Researcher: The target is an integron gene cassette protein from Rhodopirellula sallentina, with the sequence MGFEIFAMSDDAAALPTREEFLTPFGDAIKSDADGWMQLDFGGIPNSCDVSYSVDDSGFVRGFTVFRPVTSPLLWAAIFALIRDYQFFVMWPGDCAPVVGDSGTPLPQGLADDFGDAIVAQSENDLPRLIKES

The starting minibinder is MRIHKDGTVELTPEEPGIDKEVVRFMVRLAKALLPDLEIEELGERARRRLRNRMGGAFDPYYDAMIEALREARR

The predicted pose of the binder on its target:
């Protein structure tokens, strides 16, 4: 499992507002200190942090999941975001970018260094791909 | 790693293993996305360009990334 997961976007990506970004995390959000969220998916071992920022137009263009936990609810939230919006996901190491839809725009030059994007078919693909990498 | 009250994360590049791998990944990604980045221009302009290109996902790491890029130029 990676230590951090980075969700990023191309300039052309369709992205959520802050309210839309927060929605998949739901009741797991225990605090949000100016874009630093503490998430709790069912007690202390299932807690992690997410950092995000809102651009001048009101959209979340990227976020970081710190020390992701194994809770299916976390992976479902991340998958909902990459399926409904046009983030791509990467983590440290030799990984290809992971998208939720084949139409997700990717920055020019990314595939040359990291390979072609992998389309996740379900929330379970994310932890599987991290483990296999 | 240090986490401030406003949620800002401060990293130390000397932390064992993990931070160096993250920084190497970020440098590799920055070079792929901004091949014309002028690293000698001291961080703040580079930071803004990186943030604009990559979103806020790397906000906690930009100081470490800029320092690593600066070290590579010496």
């Amino acid at each position: 499992m990676g230590f951090e997961i980075f969700a990023m976007s191309d300039d052309a990506a369709a992205l959520p507002t802050r309210e839309e970004f927060l929605t998949p995390f739901g009741d797991a959000i225990k605090s949000d200190a100016d874009g630093w969220m503490q998430l709790d998916f069912g007690g202390i071992p299932n807690s992690c942090d997410v950092s995000y920022s809102v651009d001048d137009s009101g959209f979340v263009r990227g976020f970081t999941v710190f020390r992701p936990v194994t809770s299916p609810l976390l992976w479902a939230a991340i998958f909902a975001l990459i399926r409904d919006y046009q983030f791509f996901v990467m983590w440290p190491g030799d990984c290809a970018p992971v998208v939720g839809d084949s139409g997700t725009p990717l920055p020019q030059g990314l595939a040359d260094d990291f390979g072609d994007a992998i389309v996740a078919q379900s929330e379970n693909d994310l932890p599987r791909l991290i483990k296999e990498s | 790693m240090r986490i401030h009250k406003d949620g800002t994360v401060e990293l130390t590049p000397e932390e064992p293993g993990i931070d160096k791998e993250v920084v190497r990944f970020m440098v590799r990604l920055a070079k792929a996305l901004l091949p014309d980045l002028e690293i000698e221009e001291l961080g703040e302009r580079a930071r803004r360009r990186l943030r604009n290109r990559m979103g806020g996902a790397f906000d906690p790491y930009y100081d470490a990334m800029i320092e690593a890029l600066r070290e590579a130029r010496r």

Modeller: All structures and outcomes here are computed predictions, and none has been checked by experiment.

Researcher: The first mutant combines A32R and M54F. The binder's A32, in helix 1, touches target D113, while M54, in helix 2, only grazes target M8. What happens?

Modeller: It ranks worse, so the starting design remains the template. R32 forms a salt bridge with D113, and F54 settles against M8. However, the binder's R53 now lies near target R61, and repulsion between those positive charges may outweigh the gains.

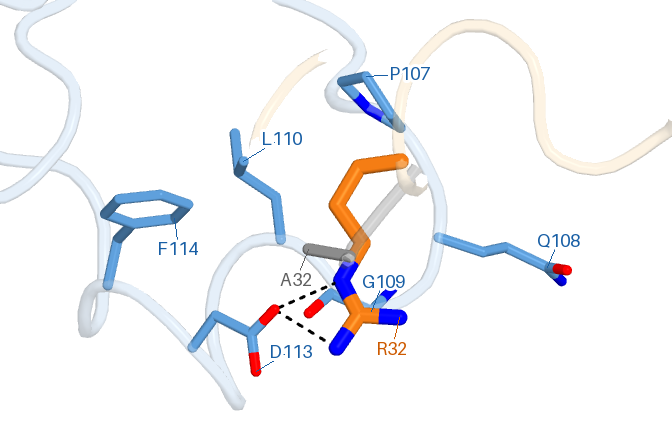
A32R near target G109, L110 and D113, with the old side chain gray, the new one orange and target residues blue. Here and below, any dashes link polar atoms that lie close in one sampled model; the discussion ignores those that don't recur across predictions.

Researcher: What about F25H with A32D? F25, in helix 1, nestles among target F6, M90, W91, P92 and F114, and A32 touches D113.

Modeller: This is a far poorer predicted binder, with no reliable placement on the target. Histidine is probably too polar for that hydrophobic patch, and aspartate could repel D113. Either might be enough.

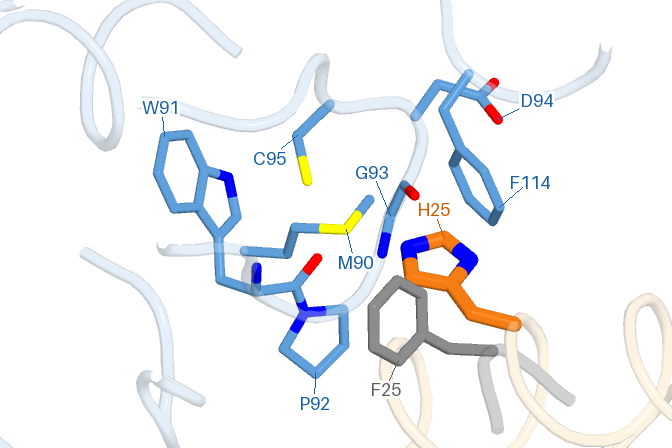
F25H laid onto the template's pose, near target M90, W91, P92 and F114.

Researcher: And L29R with Y61F? L29, in helix 1, contacts target M8 and F114. Y61, in helix 3, rests against target F6 and F66 and hydrogen-bonds to E4.

Modeller: The mutant ranks far worse, and its binding position is uncertain. Arginine would put a charge among nonpolar side chains, while phenylalanine lacks the hydroxyl that bonds to E4.

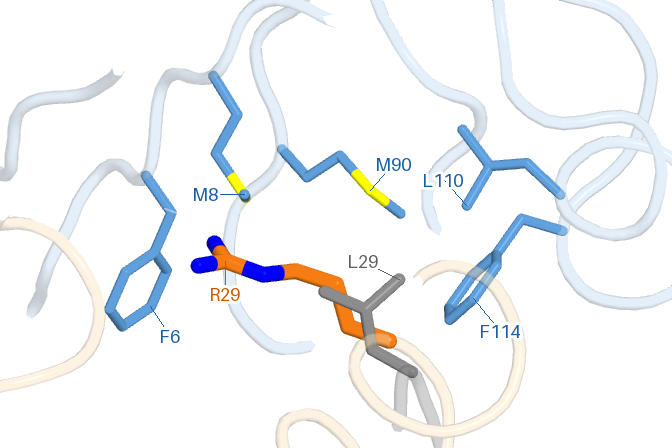
L29R near target F6, M8, M90 and F114.

Researcher: Suppose M54F comes with R53Y. In helix 2, R53 forms salt bridges with target D10 and D11, and M54 just brushes M8.

Modeller: That ranks better and becomes the template. The binder shifts, and its Y61 loses the bond to E4. Y53 lies against target M8 and R61, while F54 contacts F6 and M8 and makes backbone hydrogen bonds to target S51 and T64. M54F also appeared in the poorer first mutant, so context matters. Tyrosine may help by covering nonpolar surface without repelling R61.

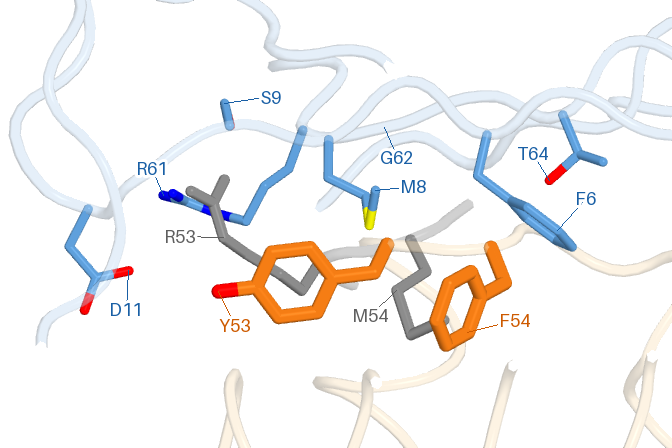
R53Y and M54F near target F6, M8, R61 and T64, with the old binder laid onto the new pose.

Researcher: How does that template take K20P and A32R? Both are in helix 1, where K20 has no stable target contact and A32 now touches target L110.

Modeller: The result is a better predicted binder, and both mutations are carried forward. R32 lies along target G109 and L110, hydrogen-bonds to the G109 backbone and pairs with D113. A long, positive side chain seems to suit this acidic edge. P20 makes no contact but could stiffen the helix's start, so the credit cannot be divided.

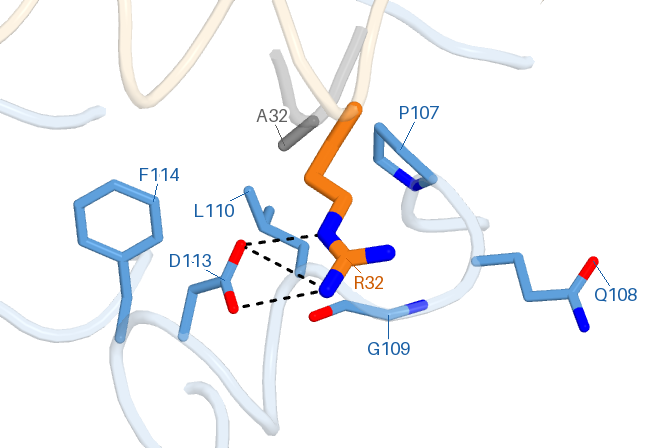
A32R beside target G109, L110 and D113.

Researcher: Consider R32K with Y53R. R32 engages target G109, L110 and D113. Y53 touches M8 and R61, and its backbone bonds to that of target F63.

Modeller: They rank far worse, and the binder moves. K32 keeps the D113 salt bridge but loses G109 and L110. R53 reaches target S9 and D11, but gives up the tyrosine's contacts and sits near the positive R61. Salt bridges apparently do not replace the lost fit.

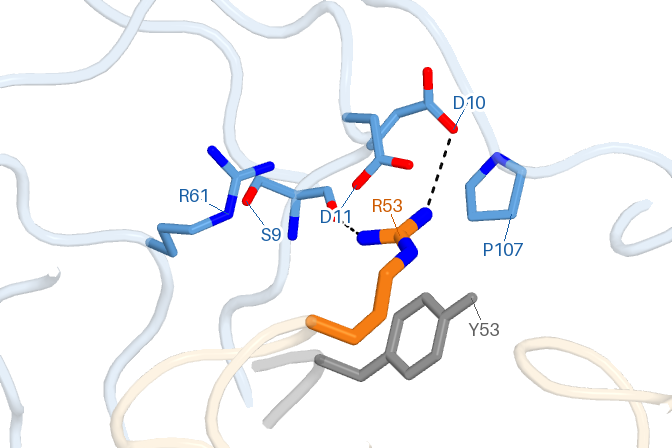
Y53R near target S9, D10, D11 and R61, with the old binder laid onto the new pose.

Researcher: What of E38P and I39V, in a binder loop with no lasting target contact?

Modeller: The ranking is about the same, so neither is kept. The new residues also stay clear of the target, which probably explains the tolerance.

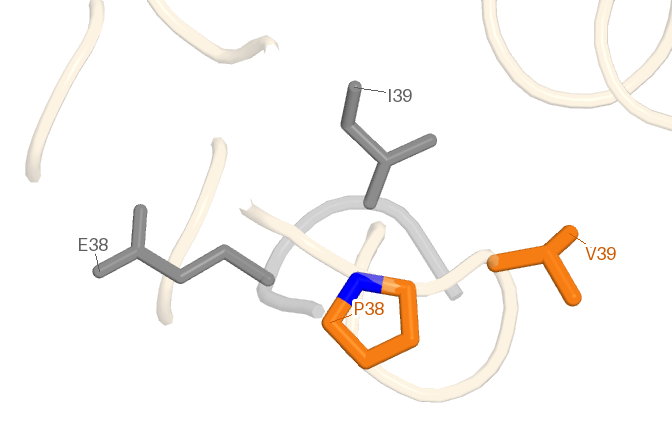
E38P and I39V, with the old binder laid onto the new pose and no target residue close enough to show.

Researcher: Take G17Q with L29Q. G17, in a loop, skims target M1, while L29 sits against M8, M90 and F114.

Modeller: This mutant is a far poorer predicted binder. Q17 only grazes target R67, and Q29 retains just M90. The binder's F25 and R28 both lose F114, and R28 loses its bond to the D113 backbone. A polar amide at 29 may unsettle the whole hydrophobic cluster.

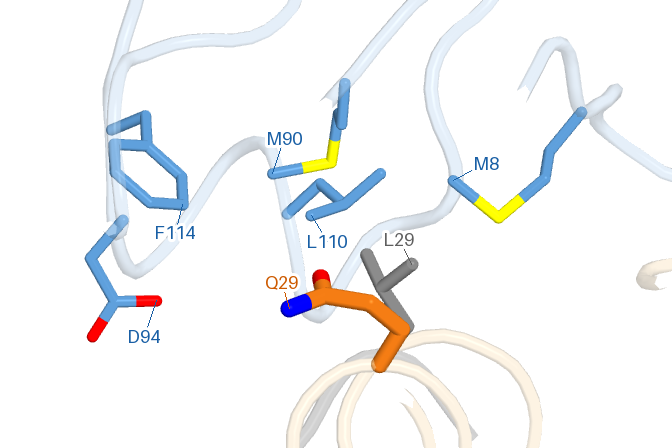
L29Q near target M8, M90, L110 and F114.

Researcher: And if L29Q is paired with V22G? V22, in helix 1, touches target P92, and L29 has those same partners.

Modeller: It ranks far worse too. The binder shifts, G22 loses P92, and Q29 only brushes M90 and L110. F25 and R28 again let go of F114. The repeated pattern points to L29Q, though glycine could also weaken the helix.

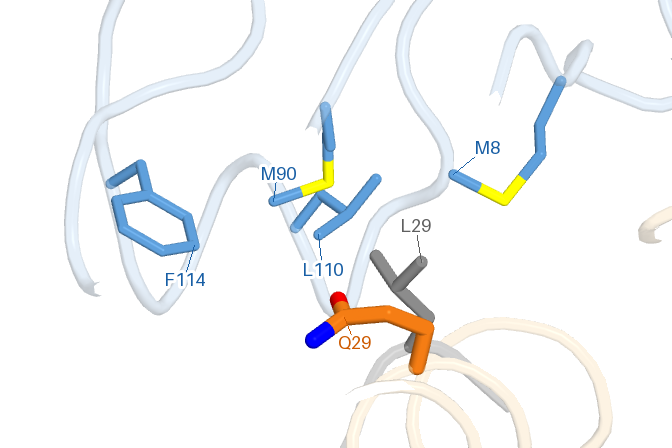
L29Q beside target M8, M90, L110 and F114.

Researcher: How about M26I and L29E? M26, in helix 1, touches target F6, beside L29's contacts with M8, M90 and F114.

Modeller: The pair ranks far worse, with no dependable bound arrangement. Burying glutamate's charge there is likely costly, consistent with the other polar replacements at 29. The effect of M26I cannot be separated out.

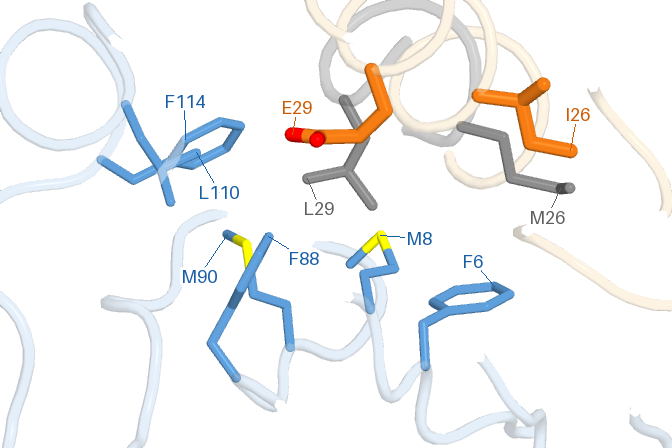
L29E and M26I near target F6, M8, M90 and F114.

Researcher: Next come G17D, V23I and P35A. G17 skims target M1, while V23 in helix 1 and P35 in a loop have no regular target partner.

Modeller: Together they give a better predicted binder, which becomes the template. None of the new residues holds a target contact, so the contacts do not explain the gain.

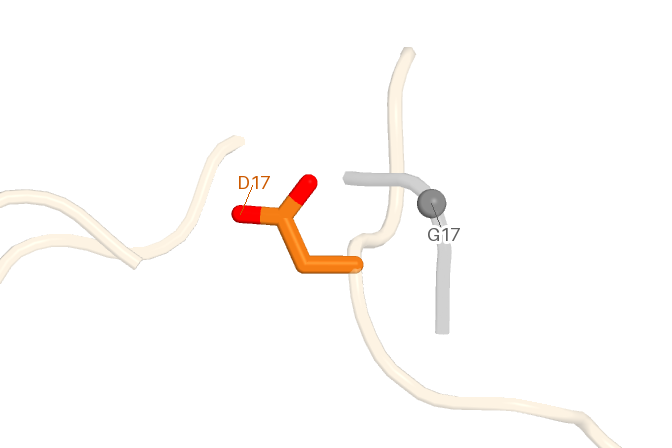
G17D, with no target residue close enough to show.

Researcher: What do F25G and R28L do in helix 1? F25 contacts target F6, M90, W91, P92, C95 and F114. R28 touches F114 and bonds to the D113 backbone.

Modeller: They rank far worse. G25 hardly reaches P92, L28 has no stable partner, and the binder's V22 and R32 lose P92 and L110, respectively. Removing the ring probably leaves a cavity, and leucine's side chain cannot supply arginine's hydrogen bond.

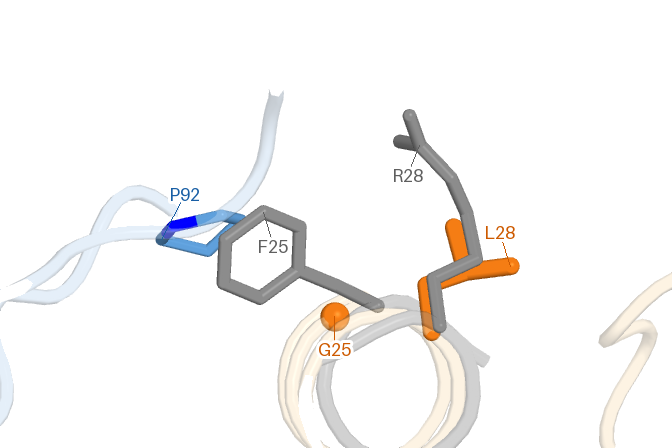
F25G and R28L near target P92, with the old binder laid onto the new pose.

Researcher: And L33M with R51Q? L33, in helix 1, touches target M8. R51, in helix 2, hydrogen-bonds to target S53 through both side chain and backbone.

Modeller: That is a poorer predicted binder. M33 contacts target F88 and P107 instead, and Q51 keeps only the backbone bond. The binder's R49 gains a salt bridge with D11, but R32 loses its G109 bond and Y53 loses M8. The weakened coverage of M8 may matter.

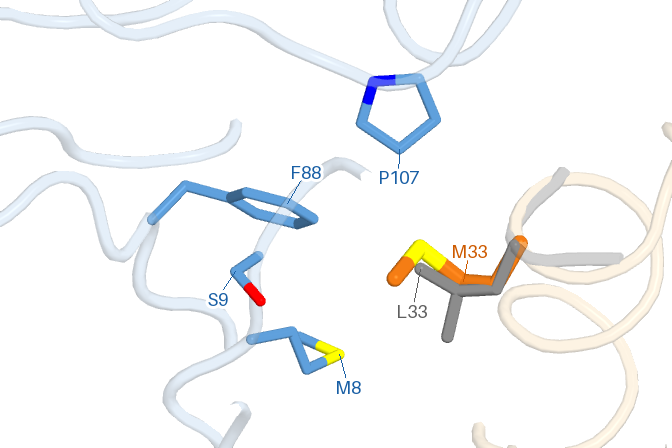
L33M near target M8, F88 and P107.

Researcher: What about I39V in the loop and M65I in helix 3? Neither original residue stays in touch with the target.

Modeller: There is little change in rank, and the template stands. Both are conservative swaps that remain outside the interface.

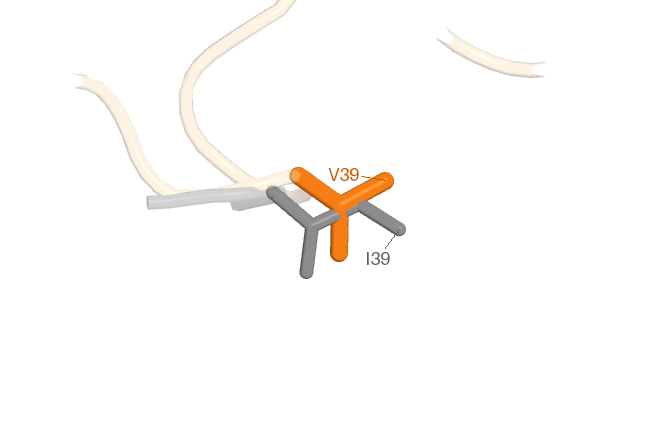
I39V, with no target residue near enough to draw.

Researcher: Then V9I and N52E? V9, in strand 2, currently has no firm target contact. N52, in helix 2, touches target D55 and R61 and makes a backbone bond with G62.

Modeller: This ranks about level, so neither is adopted. I9 adds no contact. E52 keeps the backbone bond and forms a salt bridge with R61, but also sits near the negative D55. Attraction and repulsion may cancel.

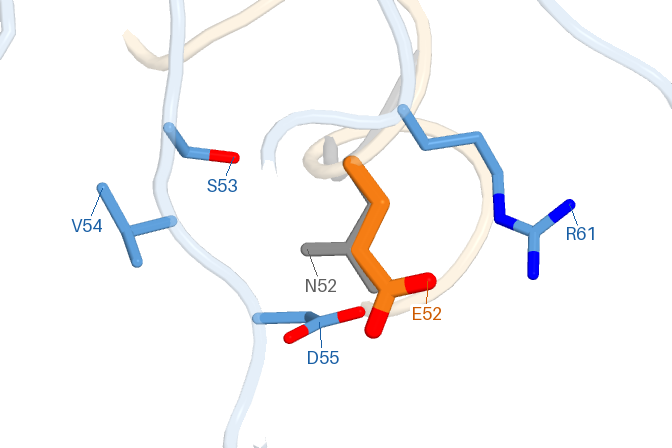
N52E near target S53, D55 and R61.

Researcher: How do Y53T and F54N fare? Y53 contacts target M8 and R61 and the F63 backbone. F54 covers F6 and M8, and its backbone bonds to T64.

Modeller: They make a far poorer predicted binder. T53 retains only M8, and N54 only the T64 bond. The binder's N52 also loses its backbone bond to target G62. The rings probably both cover nonpolar surface and position the backbone against the target's strand.

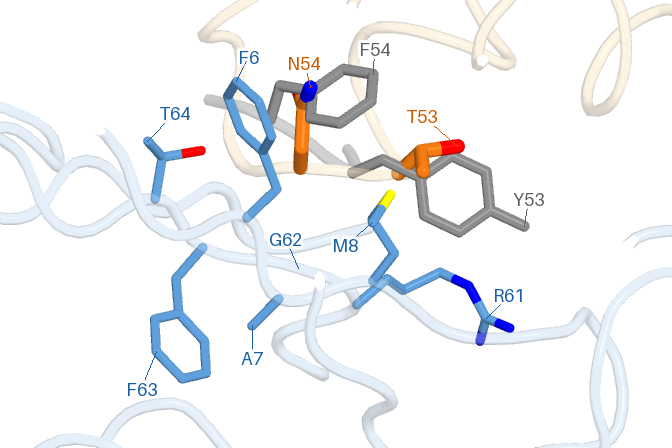
F54N and Y53T near target F6, M8, R61, F63 and T64.

Researcher: Consider R32Q, A57F and F58V. R32 engages target G109, L110 and D113. In the loop after helix 2, A57 touches target W36 and F66 and bonds through its backbone to S51, while F58 contacts F6, T64 and F66.

Modeller: The rank hardly moves, and the template is unchanged. Q32 still touches G109 and L110 but loses the hydrogen bond and salt bridge. V58 loses contact, while F57 spreads across W36, S51, T64 and F66. The new ring may compensate for those losses.

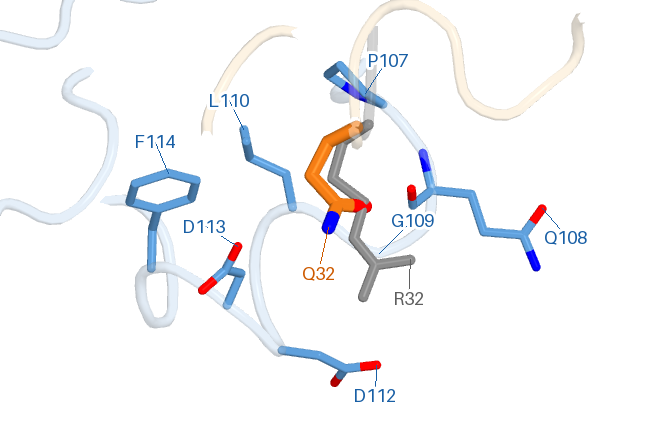
R32Q beside target G109, L110 and D113.

Researcher: And I3Y with L29M? I3, in strand 1, has no regular target contact, and L29 now touches target M8 and M90.

Modeller: It is a comparable predicted binder and is not kept. Y3 stays off the target, while M29 contacts F6, M8, M90 and F114. Unlike the polar replacements, methionine preserves the hydrophobic character this site seems to need.

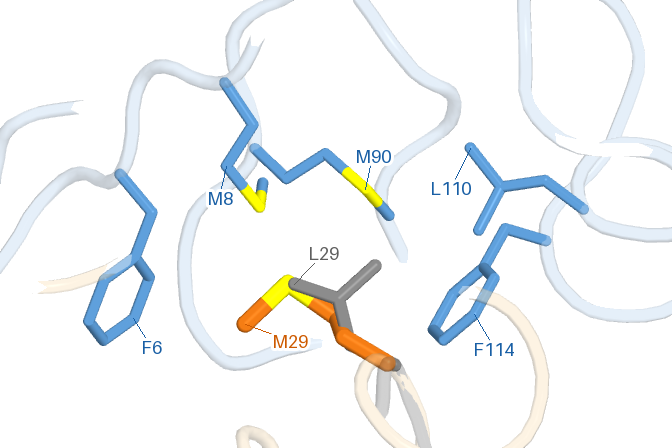
L29M near target F6, M8, M90 and F114.

Researcher: Which design is best overall?

Modeller: The template carrying G17D, K20P, V23I, A32R, P35A, R53Y and M54F. It ranks far better than the start and has a confidently predicted interface. Its sequence is MRIHKDGTVELTPEEPDIDPEVIRFMVRLAKRLLADLEIEELGERARRRLRNYFGGAFDPYYDAMIEALREARR

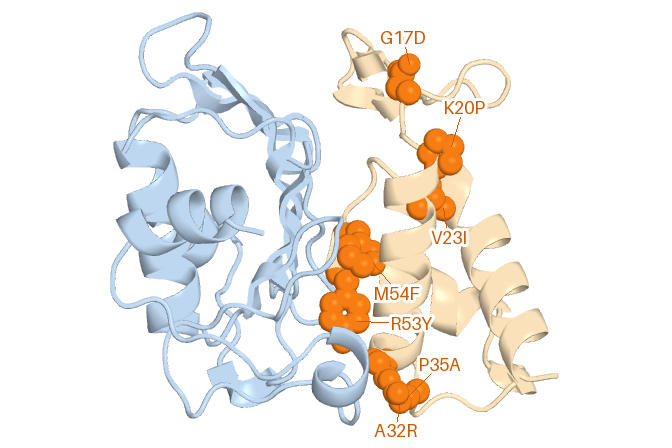
The final complex, with the target pale blue, the binder pale orange and side chains that differ from the start as orange spheres.

Researcher: What does this target want from a binder?

Modeller: The predictions favor a hydrophobic face on helix 1, with F25 against target F6, M90, W91, P92 and F114, and leucine or methionine at 29, flanked by V22, M26 and L33. At its edge, R28 and R32 engage target D113, though R32 can be replaced when other contacts grow.

They also favor aromatic residues at binder positions 53 and 54, over target F6, M8 and R61, with nearby backbone bonds to target S51, G62, F63 and T64. A ring at binder position 57 or 58 covers target F66.

They disfavor polar or charged residues at 29, loss of the rings at 25, 53 and 54, and a positive charge at 53 beside target R61. Since the mutations came in groups, these preferences are inferred from patterns across mutants.